The target is an HTH psq-type domain-containing protein from Bacillota: MTKRERRTCTPEFKKQMVQLYQNGKTKRAIIDEYDLTPSSLYRWINQDEVLLKKKTIVLLKNMSF

The starting binder is an antibody Fv: VH: QVQLVQSGAEVKKPGASVKVSCKASGYTYDPGPTNWVRQAPGQGLEWMGWISAAVGAANYAQKVQGRVTMTADTSTSTAYMDLRSLRSDDTAVYYCARKDPRHRDISLPVWGQGTTVTVSS VL: DIVMTQTPLSLSVTPGQPASISCKSSQSLEDDDGINNLYWYLQKPGQPPQLLIYKASNRFSGVPDRFSGSGSGTDFTLKISRVEAEDVGIYYCMQNFDDPLTFGQGTKVEIK

The two are predicted to dock like this:
């Protein structure tokens, strides 16, 4: 891999890690393979779940009649 | 056997930049990020951040955010830490540290020998 | 940031006697798998840090069995059952539960 990141973890990297979890990889495996701190991964997963819940609520309200 | 070998000592003036290298040997594949930790004279250890060439990501400590760039060259197995706008309080020994691929669940068992950076007017 | 507090900051020990170093974290280091993300390092004079104990209680390869780690949550202890001359240096605890990685202030151990 020759691509580099010059700043704090990008949204793209965080999304990739969350996607691994959503696709069935365990939190432990992701932490160990990518050398993450547990708290960071937990926070990224939780933030994604909160965002998804907000989108669902907006969709349900827009369907209300 | 895995080893990290760092570049030699540097003497710099305030406002200059320094680029420290960390060459890895004995790794059969990329074991993950290279971490950078510094130690001012007579002081404790301070984490500066990490760089992962494999995933194209870096994470910097807030204290050095905006002044540091960490990079890696996979073809030479070398990580770099470039610290800009140097101040006298950047005088420290700078270490690189990594996992051992045979013990992927253990944090930072492998350390470079350290690079002394002196910033003086 | 997780603050790591070591006590004592300095320790003078008669050779062959035990030593004990405390490390307290500002929040729990225990993750969802029950692992305590606490590490102990020894920095001998003029050397980089060397790993002694990982995940609170596991001795790293090649570390003598006179070194032991214990504790959980926010309270951790490193014990040296019989201090030897080669054990002189500064001991650091470190956490990797959350970014940024943080170290204790260090405990200087010397022989008297």
């Amino acid at each position: 891999m020759t691509k580099r990141e010059r700043r704090t973890c990008t949204p793209e990297f965080k999304k990739q890690m969350v996607q691994l979890y959503q696709n069935g990889k365990t939190k432990r495996a992701i932490i160990d393979e990518y050398d993450l701190t547990p708290s960071s991964l937990y926070r990224w997963i939780n933030q994604d779940e909160v965002l998804l819940k907000k989108k669902t609520i907006v969709l349900l309200k827009n369907m209300s009649f | 056997q895995v080893q990290l070998v760092q570049s030699g000592a540097e003497v710099k003036k305030p406002g200059a930049s320094v680029k420290v290298s960390c060459k890895a040997s004995g790794y059969t594949y990329d074991p993950g990020p290279t971490n950078w930790v510094r130690q001012a004279p007579g002081q404790g250890l301070e984490w500066m951040g990490w760089i992962s060439a494999a995933v194209g990501a870096a994470n910097y400590a807030q204290k050095v955010q905006g002044r540091v760039t960490m990079t890696a060259d996979t073809s030479t197995s070398t990580a770099y830490m470039d610290l800009r706008s140097l101040r006298s309080d950047d005088t420290a020994v700078y270490y690189c540290a990594r996992k051992d691929p045979r013990h992927r669940d253990i944090s930072l068992p492998v350390w470079g020998q350290g690079t002394t950076v002196t910033v003086s007017s | 940031d997780i603050v790591m507090t070591q006590t004592p900051l300095s320790l003078s020990v008669t050779p062959g006697q035990p030593a004990s170093i405390s490390c307290k974290s500002s929040q729990s280091l225990e993750d969802d798998d029950g692992i305590n993300n606490l590490y102990w390092y020894l920095q001998k004079p003029g050397q980089p840090p060397q790993l002694l104990i990982y995940k609170a209680s596991n001795r790293f390869s090649g570390v003598p069995d006179r070194f032991s780690g214990s504790g959980s949550g926010t309270d951790f202890t490193l014990k040296i059952s019989r201090v030897e001359a080669e054990d002189v240096g500064i001991y650091y605890c470190m956490q990797n539960f959350d970014d940024p990685l943080t170290f204790g202030q260090g405990t200087k151990v010397e022989i008297k």

The site spans a target loop at R6 to T10, an aromatic patch at F13 and Y34, an acidic cluster of D32, E33 and D35, and a stretch from T37 to Y42 flanked by basic K27, R28 and R43. Numbering runs sequentially along each chain, not by an antibody scheme. Structures and outcomes alike are computed: a predicted score, not an experiment, settles each comparison. Each variant is built on the best design so far, the incumbent, and judged against it.

## Heavy-chain 33 and 56

Q: What follows from heavy-chain P33->S in CDR-H1 together with G56->S in CDR-H2?

A: The predicted effect is positive, and both swaps are kept. Proline only rests against target D35, whereas serine also hydrogen-bonds to it, as heavy-chain W50 now does. Heavy-chain S56 makes no steady contact here, and light-chain D99 loses its backbone bond to target T37. The bonds to D35 may explain the gain, but neither swap is tested alone.

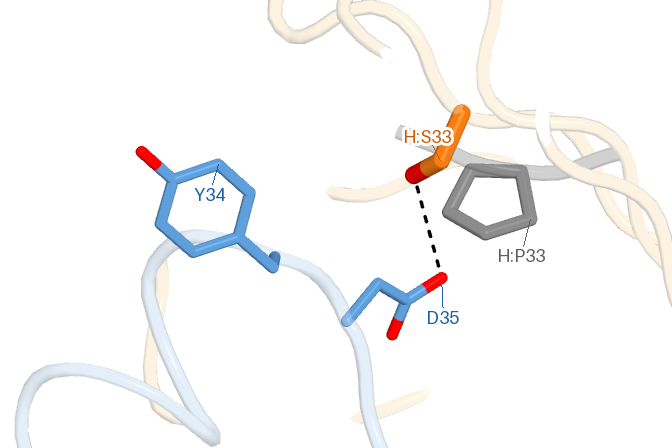
Heavy-chain P33->S is shown with the old side chain gray, the new one orange, and target Y34 and D35 blue. Each close-up shows one of several predicted models, with close polar atoms joined by dashes; the text follows the consensus of the predictions, so the two can differ.

## Serine at heavy-chain 55

Q: How does heavy-chain V55->S, which puts a hydroxyl in CDR-H2, fare?

A: It is strongly disfavored by the calculation. Valine lies against target F13 and Y34, while the serine variant cannot be placed reliably. A polar group probably suits this aromatic patch poorly.

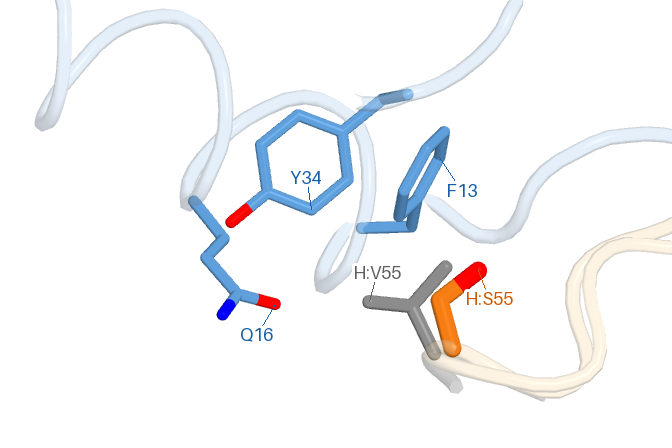
Heavy-chain V55->S is laid onto the earlier design's pose, beside target F13, Q16 and Y34.

## Light-chain 37

Q: What does light-chain N37->L do in CDR-L1?

A: The variant is inferior by the score. Asparagine grazes target P38 and leucine packs against it, but light-chain D31 loses its contact with target Y42. The added packing may come at the cost of unsettling the loop.

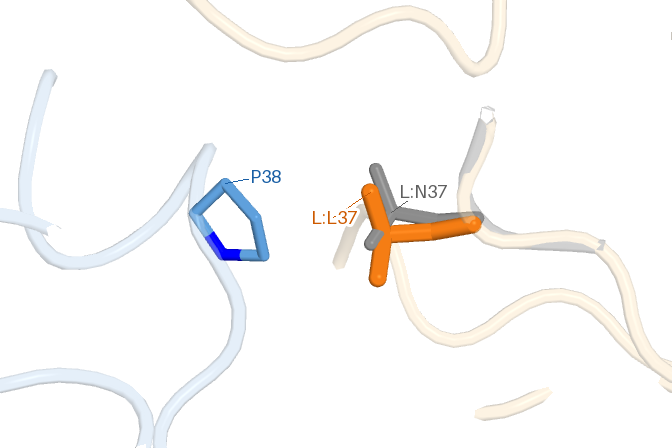
Light-chain N37->L appears beside target P38.

## Alanine at heavy-chain 55

Q: What if the swap is heavy-chain V55->A?

A: The predicted effect is neutral, so valine stays. Alanine still touches target F13 and Y34. Since it is close to serine in size, nonpolar character seems to matter more here than bulk.

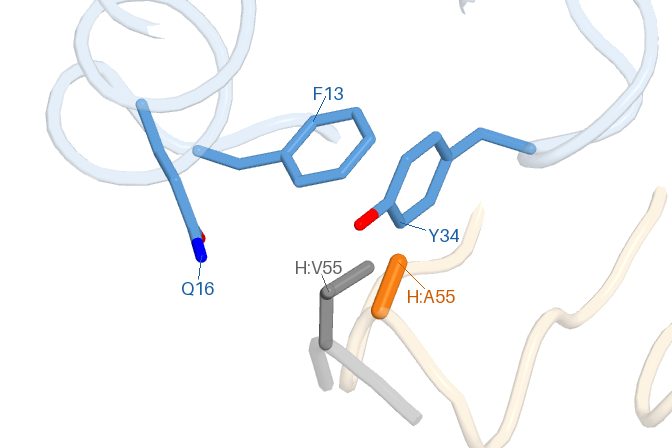
Heavy-chain V55->A is drawn with target F13, Q16 and Y34.

## Heavy-chain 33 and light-chain 99

Q: How does heavy-chain S33->R combine with light-chain D99->S in CDR-L3?

A: The pair scores about level with the incumbent and is not kept. Arginine merely brushes target Y34, and heavy-chain positions 33 and 50 both lose their hydrogen bonds to target D35. Light-chain S99 gives up the bond to target S40 but bonds to T37 through its backbone. The lost bonds appear dispensable, unless the swaps offset each other.

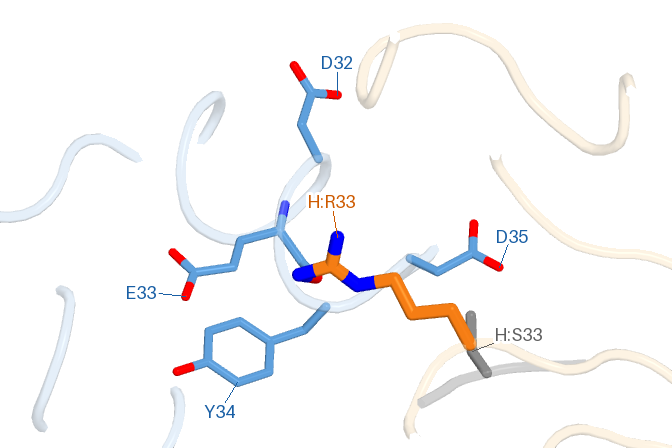
Heavy-chain S33->R is shown with target D32, E33, Y34 and D35.

## Light-chain 31 and 97

Q: What comes of light-chain D31->W in CDR-L1 with F97->T in CDR-L3?

A: The calculation disfavors the pair. In the incumbent, light-chain D31 forms a salt bridge with target R28 and touches P38 and Y42, while light-chain F97 covers target P38 and S39. The variant has no dependable pose. Losing the charge, losing the phenyl ring or adding tryptophan's bulk could each be responsible.

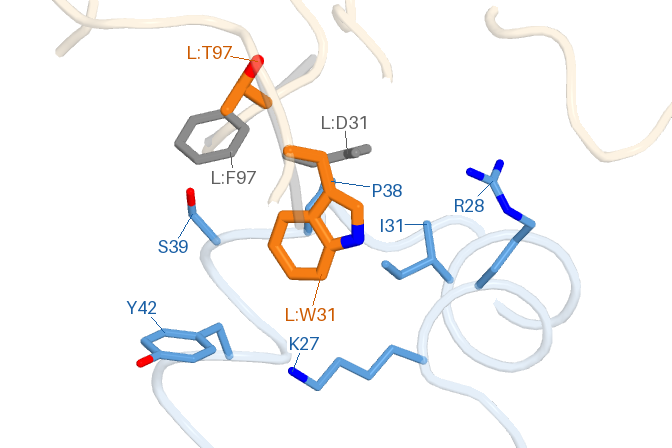
Light-chain D31->W and F97->T appear among target K27, R28, P38, S39 and Y42.

## Isoleucine at heavy-chain 105

Q: Does heavy-chain D105->I, removing a charge from CDR-H3, change anything?

A: The score hardly moves, and the incumbent stands. Both side chains only skim target D32, so there seems little to gain or lose.

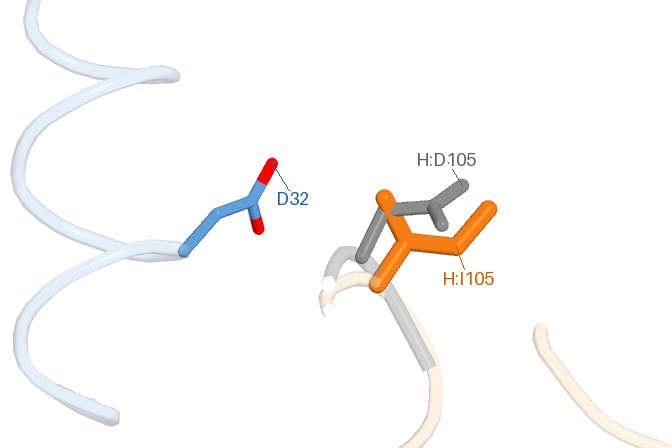
Heavy-chain D105->I is drawn near target D32.

## Heavy-chain 50 and light-chain 97

Q: Where does heavy-chain W50->Y in CDR-H2, paired with light-chain F97->V, lead?

A: The predicted effect is negative. The incumbent's tryptophan hydrogen-bonds to target D35 and lies against D35 and L36, and its phenylalanine meets target P38 and S39. Smaller side chains may fill these spaces less well, but the variant's placement is uncertain and the two effects cannot be separated.

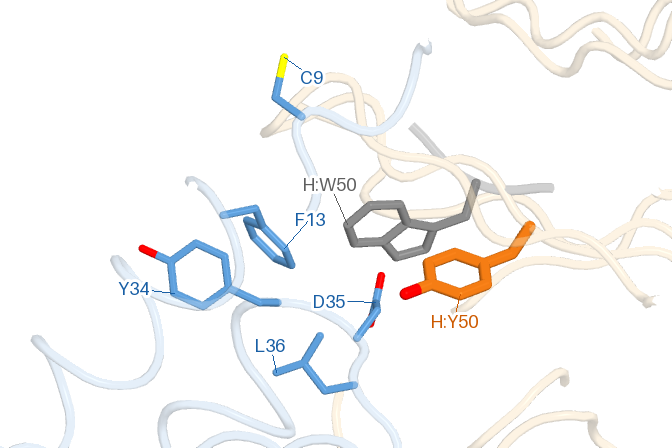
Heavy-chain W50->Y is shown with target C9, F13, Y34, D35 and L36.

## Light-chain 98

Q: What happens when light-chain D98->E lengthens an acid in CDR-L3?

A: The calculation has no clear preference, so aspartate remains. Glutamate still touches target S39 but loses the hydrogen bond to it and the salt bridge to R43. Light-chain D99 also lets go of target S40. These contacts do not explain why the score holds.

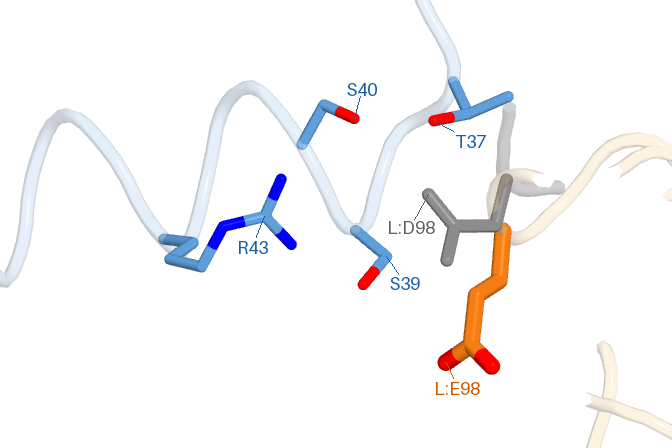
Light-chain D98->E appears with target T37, S39, S40 and R43.

## Heavy-chain 99

Q: How does heavy-chain K99->M in CDR-H3 compare?

A: It is far inferior by the score. Lysine forms a salt bridge with target D35 and a hydrogen bond to the backbone of target D32. Methionine has a similar shape but can do neither, and the variant finds no reliable pose. This suggests that the acidic cluster needs the charged amino group.

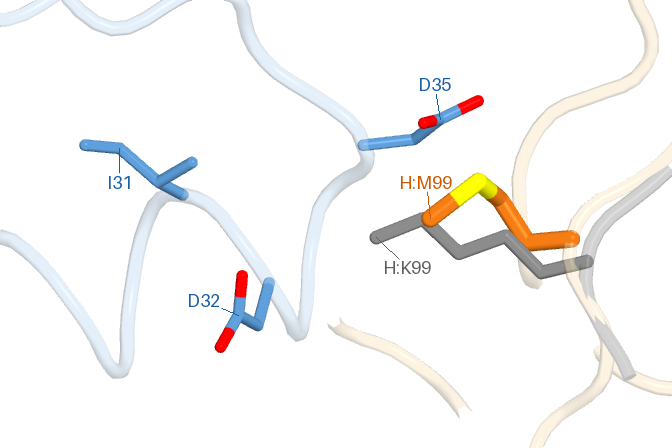
Heavy-chain K99->M is laid onto the earlier design's pose, beside target I31, D32 and D35.

## Light-chain 32

Q: What happens when light-chain D32->E lengthens an acid in CDR-L1?

A: The calculation favors it, and it joins the incumbent. Either acid pairs with target K27, rests on Y42 and bonds to that tyrosine through its own backbone. Extra reach might ease the salt bridge's geometry, though the unchanged contacts leave the cause open.

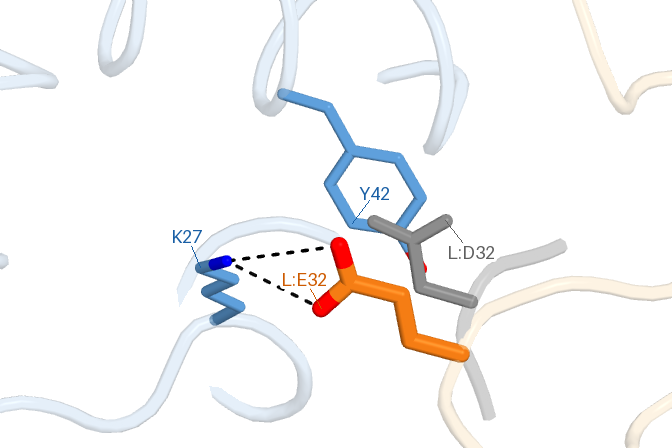
Light-chain D32->E is drawn with target K27 and Y42.

## Heavy-chain 56 and light-chain 99

Q: What results from the reversion heavy-chain S56->G plus light-chain D99->E?

A: The predicted effect is negligible, and neither is adopted. The serine by now touches target R6, whereas glycine only grazes R7. The aspartate meets target T37 and hydrogen-bonds to S40, whereas glutamate scarcely reaches either. Neither position looks decisive, though compensation is possible.

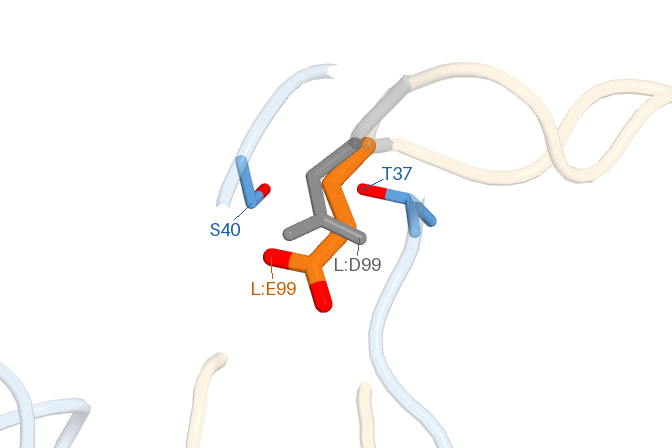
Light-chain D99->E is shown beside target T37 and S40.

## Heavy-chain 104

Q: How is heavy-chain R104->F in CDR-H3 judged?

A: This variant is disfavored by the calculation. Arginine lies at the fringe of target D32 and E33, and phenylalanine at the fringe of D32 alone. Such faint contacts explain little, but a positive charge may attract the acidic cluster from a distance.

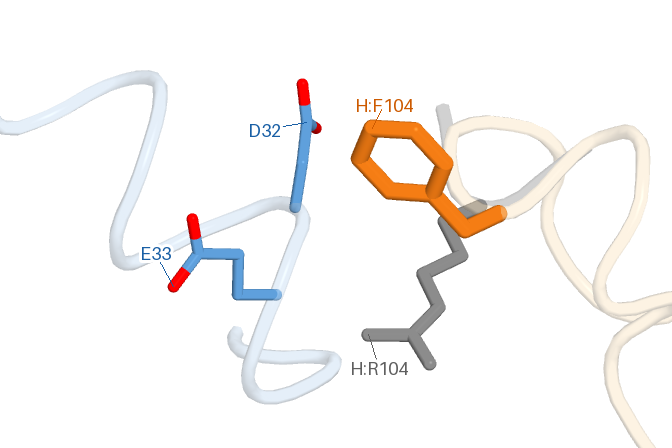
Heavy-chain R104->F appears near target D32 and E33.

## Heavy-chain 33 and 58

Q: What about the reversion heavy-chain S33->P together with A58->T in CDR-H2?

A: The pair is superior by the score and is carried forward. The pose shifts. Proline still touches target D35, but heavy-chain positions 33 and 35 lose their hydrogen bonds to it. Alanine's backbone bond to target C9 gives way to threonine's loose contact with T8, C9 and T10. The contacts do not account for the gain, and neither swap can claim it alone.

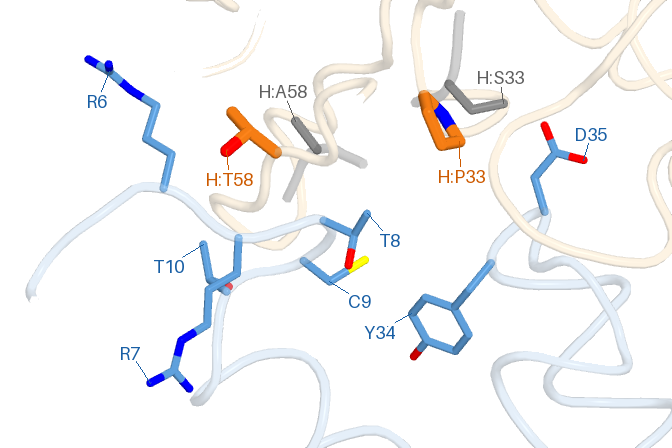
Heavy-chain A58->T and S33->P are shown with target R6 to T10, Y34 and D35.

## Proline at light-chain 31

Q: What does light-chain D31->P do?

A: The predicted effect is strongly negative. Proline keeps the packing against target P38 and Y42 but loses the salt bridge to R28. Elsewhere, light-chain N37 and D98 gain contacts and D99 loses a backbone bond. The missing charge is a likely cause, consistent with the earlier tryptophan variant, although proline may also strain the loop.

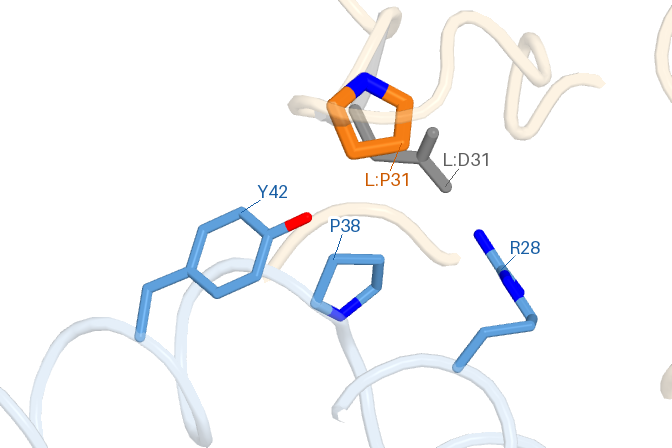
Light-chain D31->P is drawn with target R28, P38 and Y42.

## Heavy-chain 52

Q: How does heavy-chain S52->I in CDR-H2 turn out?

A: It is favored by the calculation and becomes the incumbent. Serine has no lasting contact, whereas isoleucine settles against target F13. Heavy-chain T58 gains backbone and side-chain hydrogen bonds to target T10, while heavy-chain V55 leaves target Y34. Covering the phenyl ring with a branched nonpolar group plausibly helps seat the whole loop.

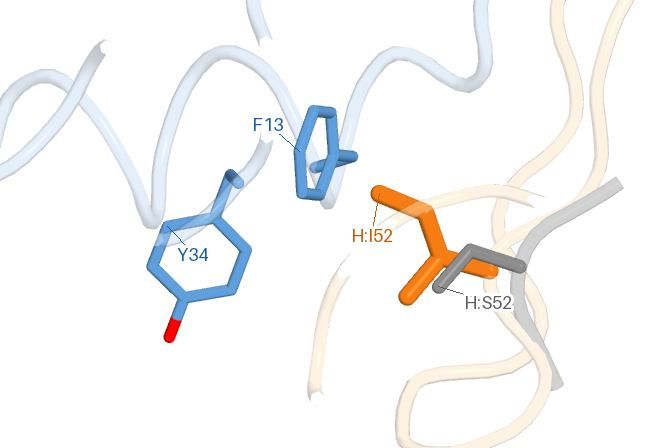
Heavy-chain S52->I appears beside target F13 and Y34.

## Arginine at heavy-chain 105

Q: What does reversing a charge with heavy-chain D105->R bring?

A: The result is roughly a tie by the score, so aspartate stays. Arginine turns a marginal contact with target D32 into packing and a salt bridge. As isoleucine is also neutral here, the position seems permissive, perhaps because the ion pair only repays the cost of shedding water.

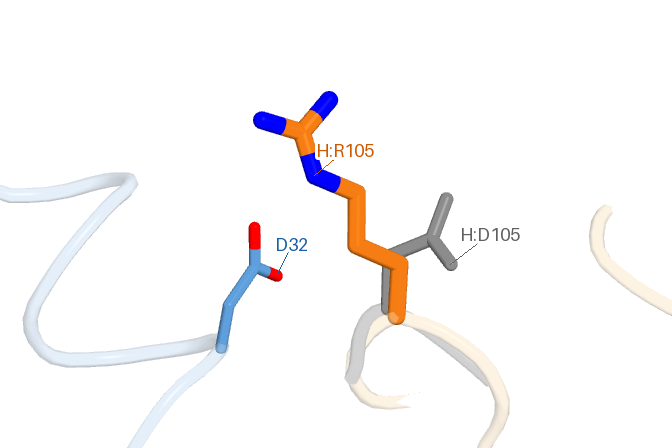
Heavy-chain D105->R is shown with target D32.

## Heavy-chain 33 and 107

Q: How does heavy-chain P33->A fare alongside S107->R in CDR-H3?

A: The calculation is indifferent, and the incumbent holds. Alanine replaces proline's packing on target D35 with a backbone bond. Arginine trades serine's hydrogen bond to target D35 for a salt bridge to D32 and bonds to the backbone of I31 and L36, but approaches the like charge of target R28. Heavy-chain K99 regains a salt bridge to target D35, while heavy-chain T58 loses bonds to target T10. Gains and losses may cancel.

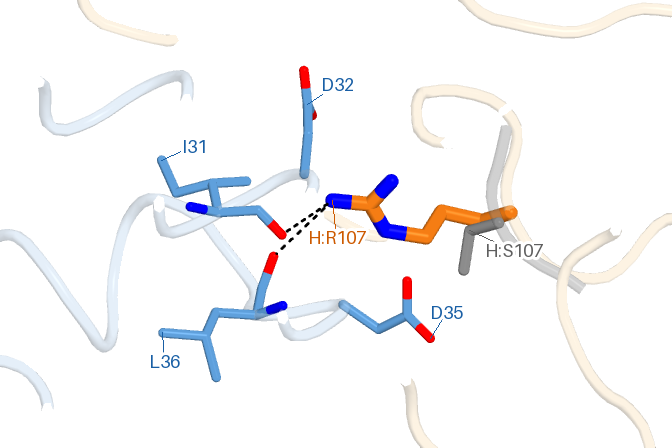
Heavy-chain S107->R is drawn with target I31, D32, D35 and L36.

## The resulting design

The best design, far superior to the start by the score, carries heavy-chain S52->I, G56->S and A58->T and light-chain D32->E: VH: QVQLVQSGAEVKKPGASVKVSCKASGYTYDPGPTNWVRQAPGQGLEWMGWIIAAVSATNYAQKVQGRVTMTADTSTSTAYMDLRSLRSDDTAVYYCARKDPRHRDISLPVWGQGTTVTVSS VL: DIVMTQTPLSLSVTPGQPASISCKSSQSLEDEDGINNLYWYLQKPGQPPQLLIYKASNRFSGVPDRFSGSGSGTDFTLKISRVEAEDVGIYYCMQNFDDPLTFGQGTKVEIK

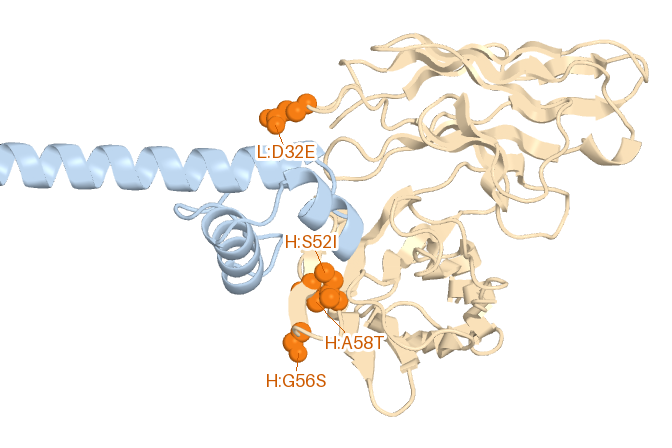
The whole complex shows the target in pale blue and the binder in pale orange, with side chains that differ from the start as orange spheres.

The predictions favor a binder that matches each patch of this target. Over target F13 they favor nonpolar side chains, supplied by heavy-chain W50, I52, V55 and A57, with alanine tolerated at 55. Next to these, heavy-chain T58 and Y60 hydrogen-bond along the target loop at T10 and T8. Facing the acidic cluster, they favor positive charge at heavy-chain 99 and 104, with K99 bonding to the backbone of target D32 and E33 in the final model.

On the light chain, they favor acids opposite the target's bases: D31 for target R28, and glutamate over aspartate at 32 for target K27. Light-chain F97 over target P38 and S39 seems worth keeping, though it is only ever replaced alongside another swap.

The predictions argue against serine at heavy-chain 55, leucine at light-chain 37, and uncharged replacements at heavy-chain 99 or 104 or light-chain 31. Heavy-chain 33 and 105 and light-chain 98 and 99 appear more forgiving, and an extra salt bridge does not by itself promise stronger predicted binding.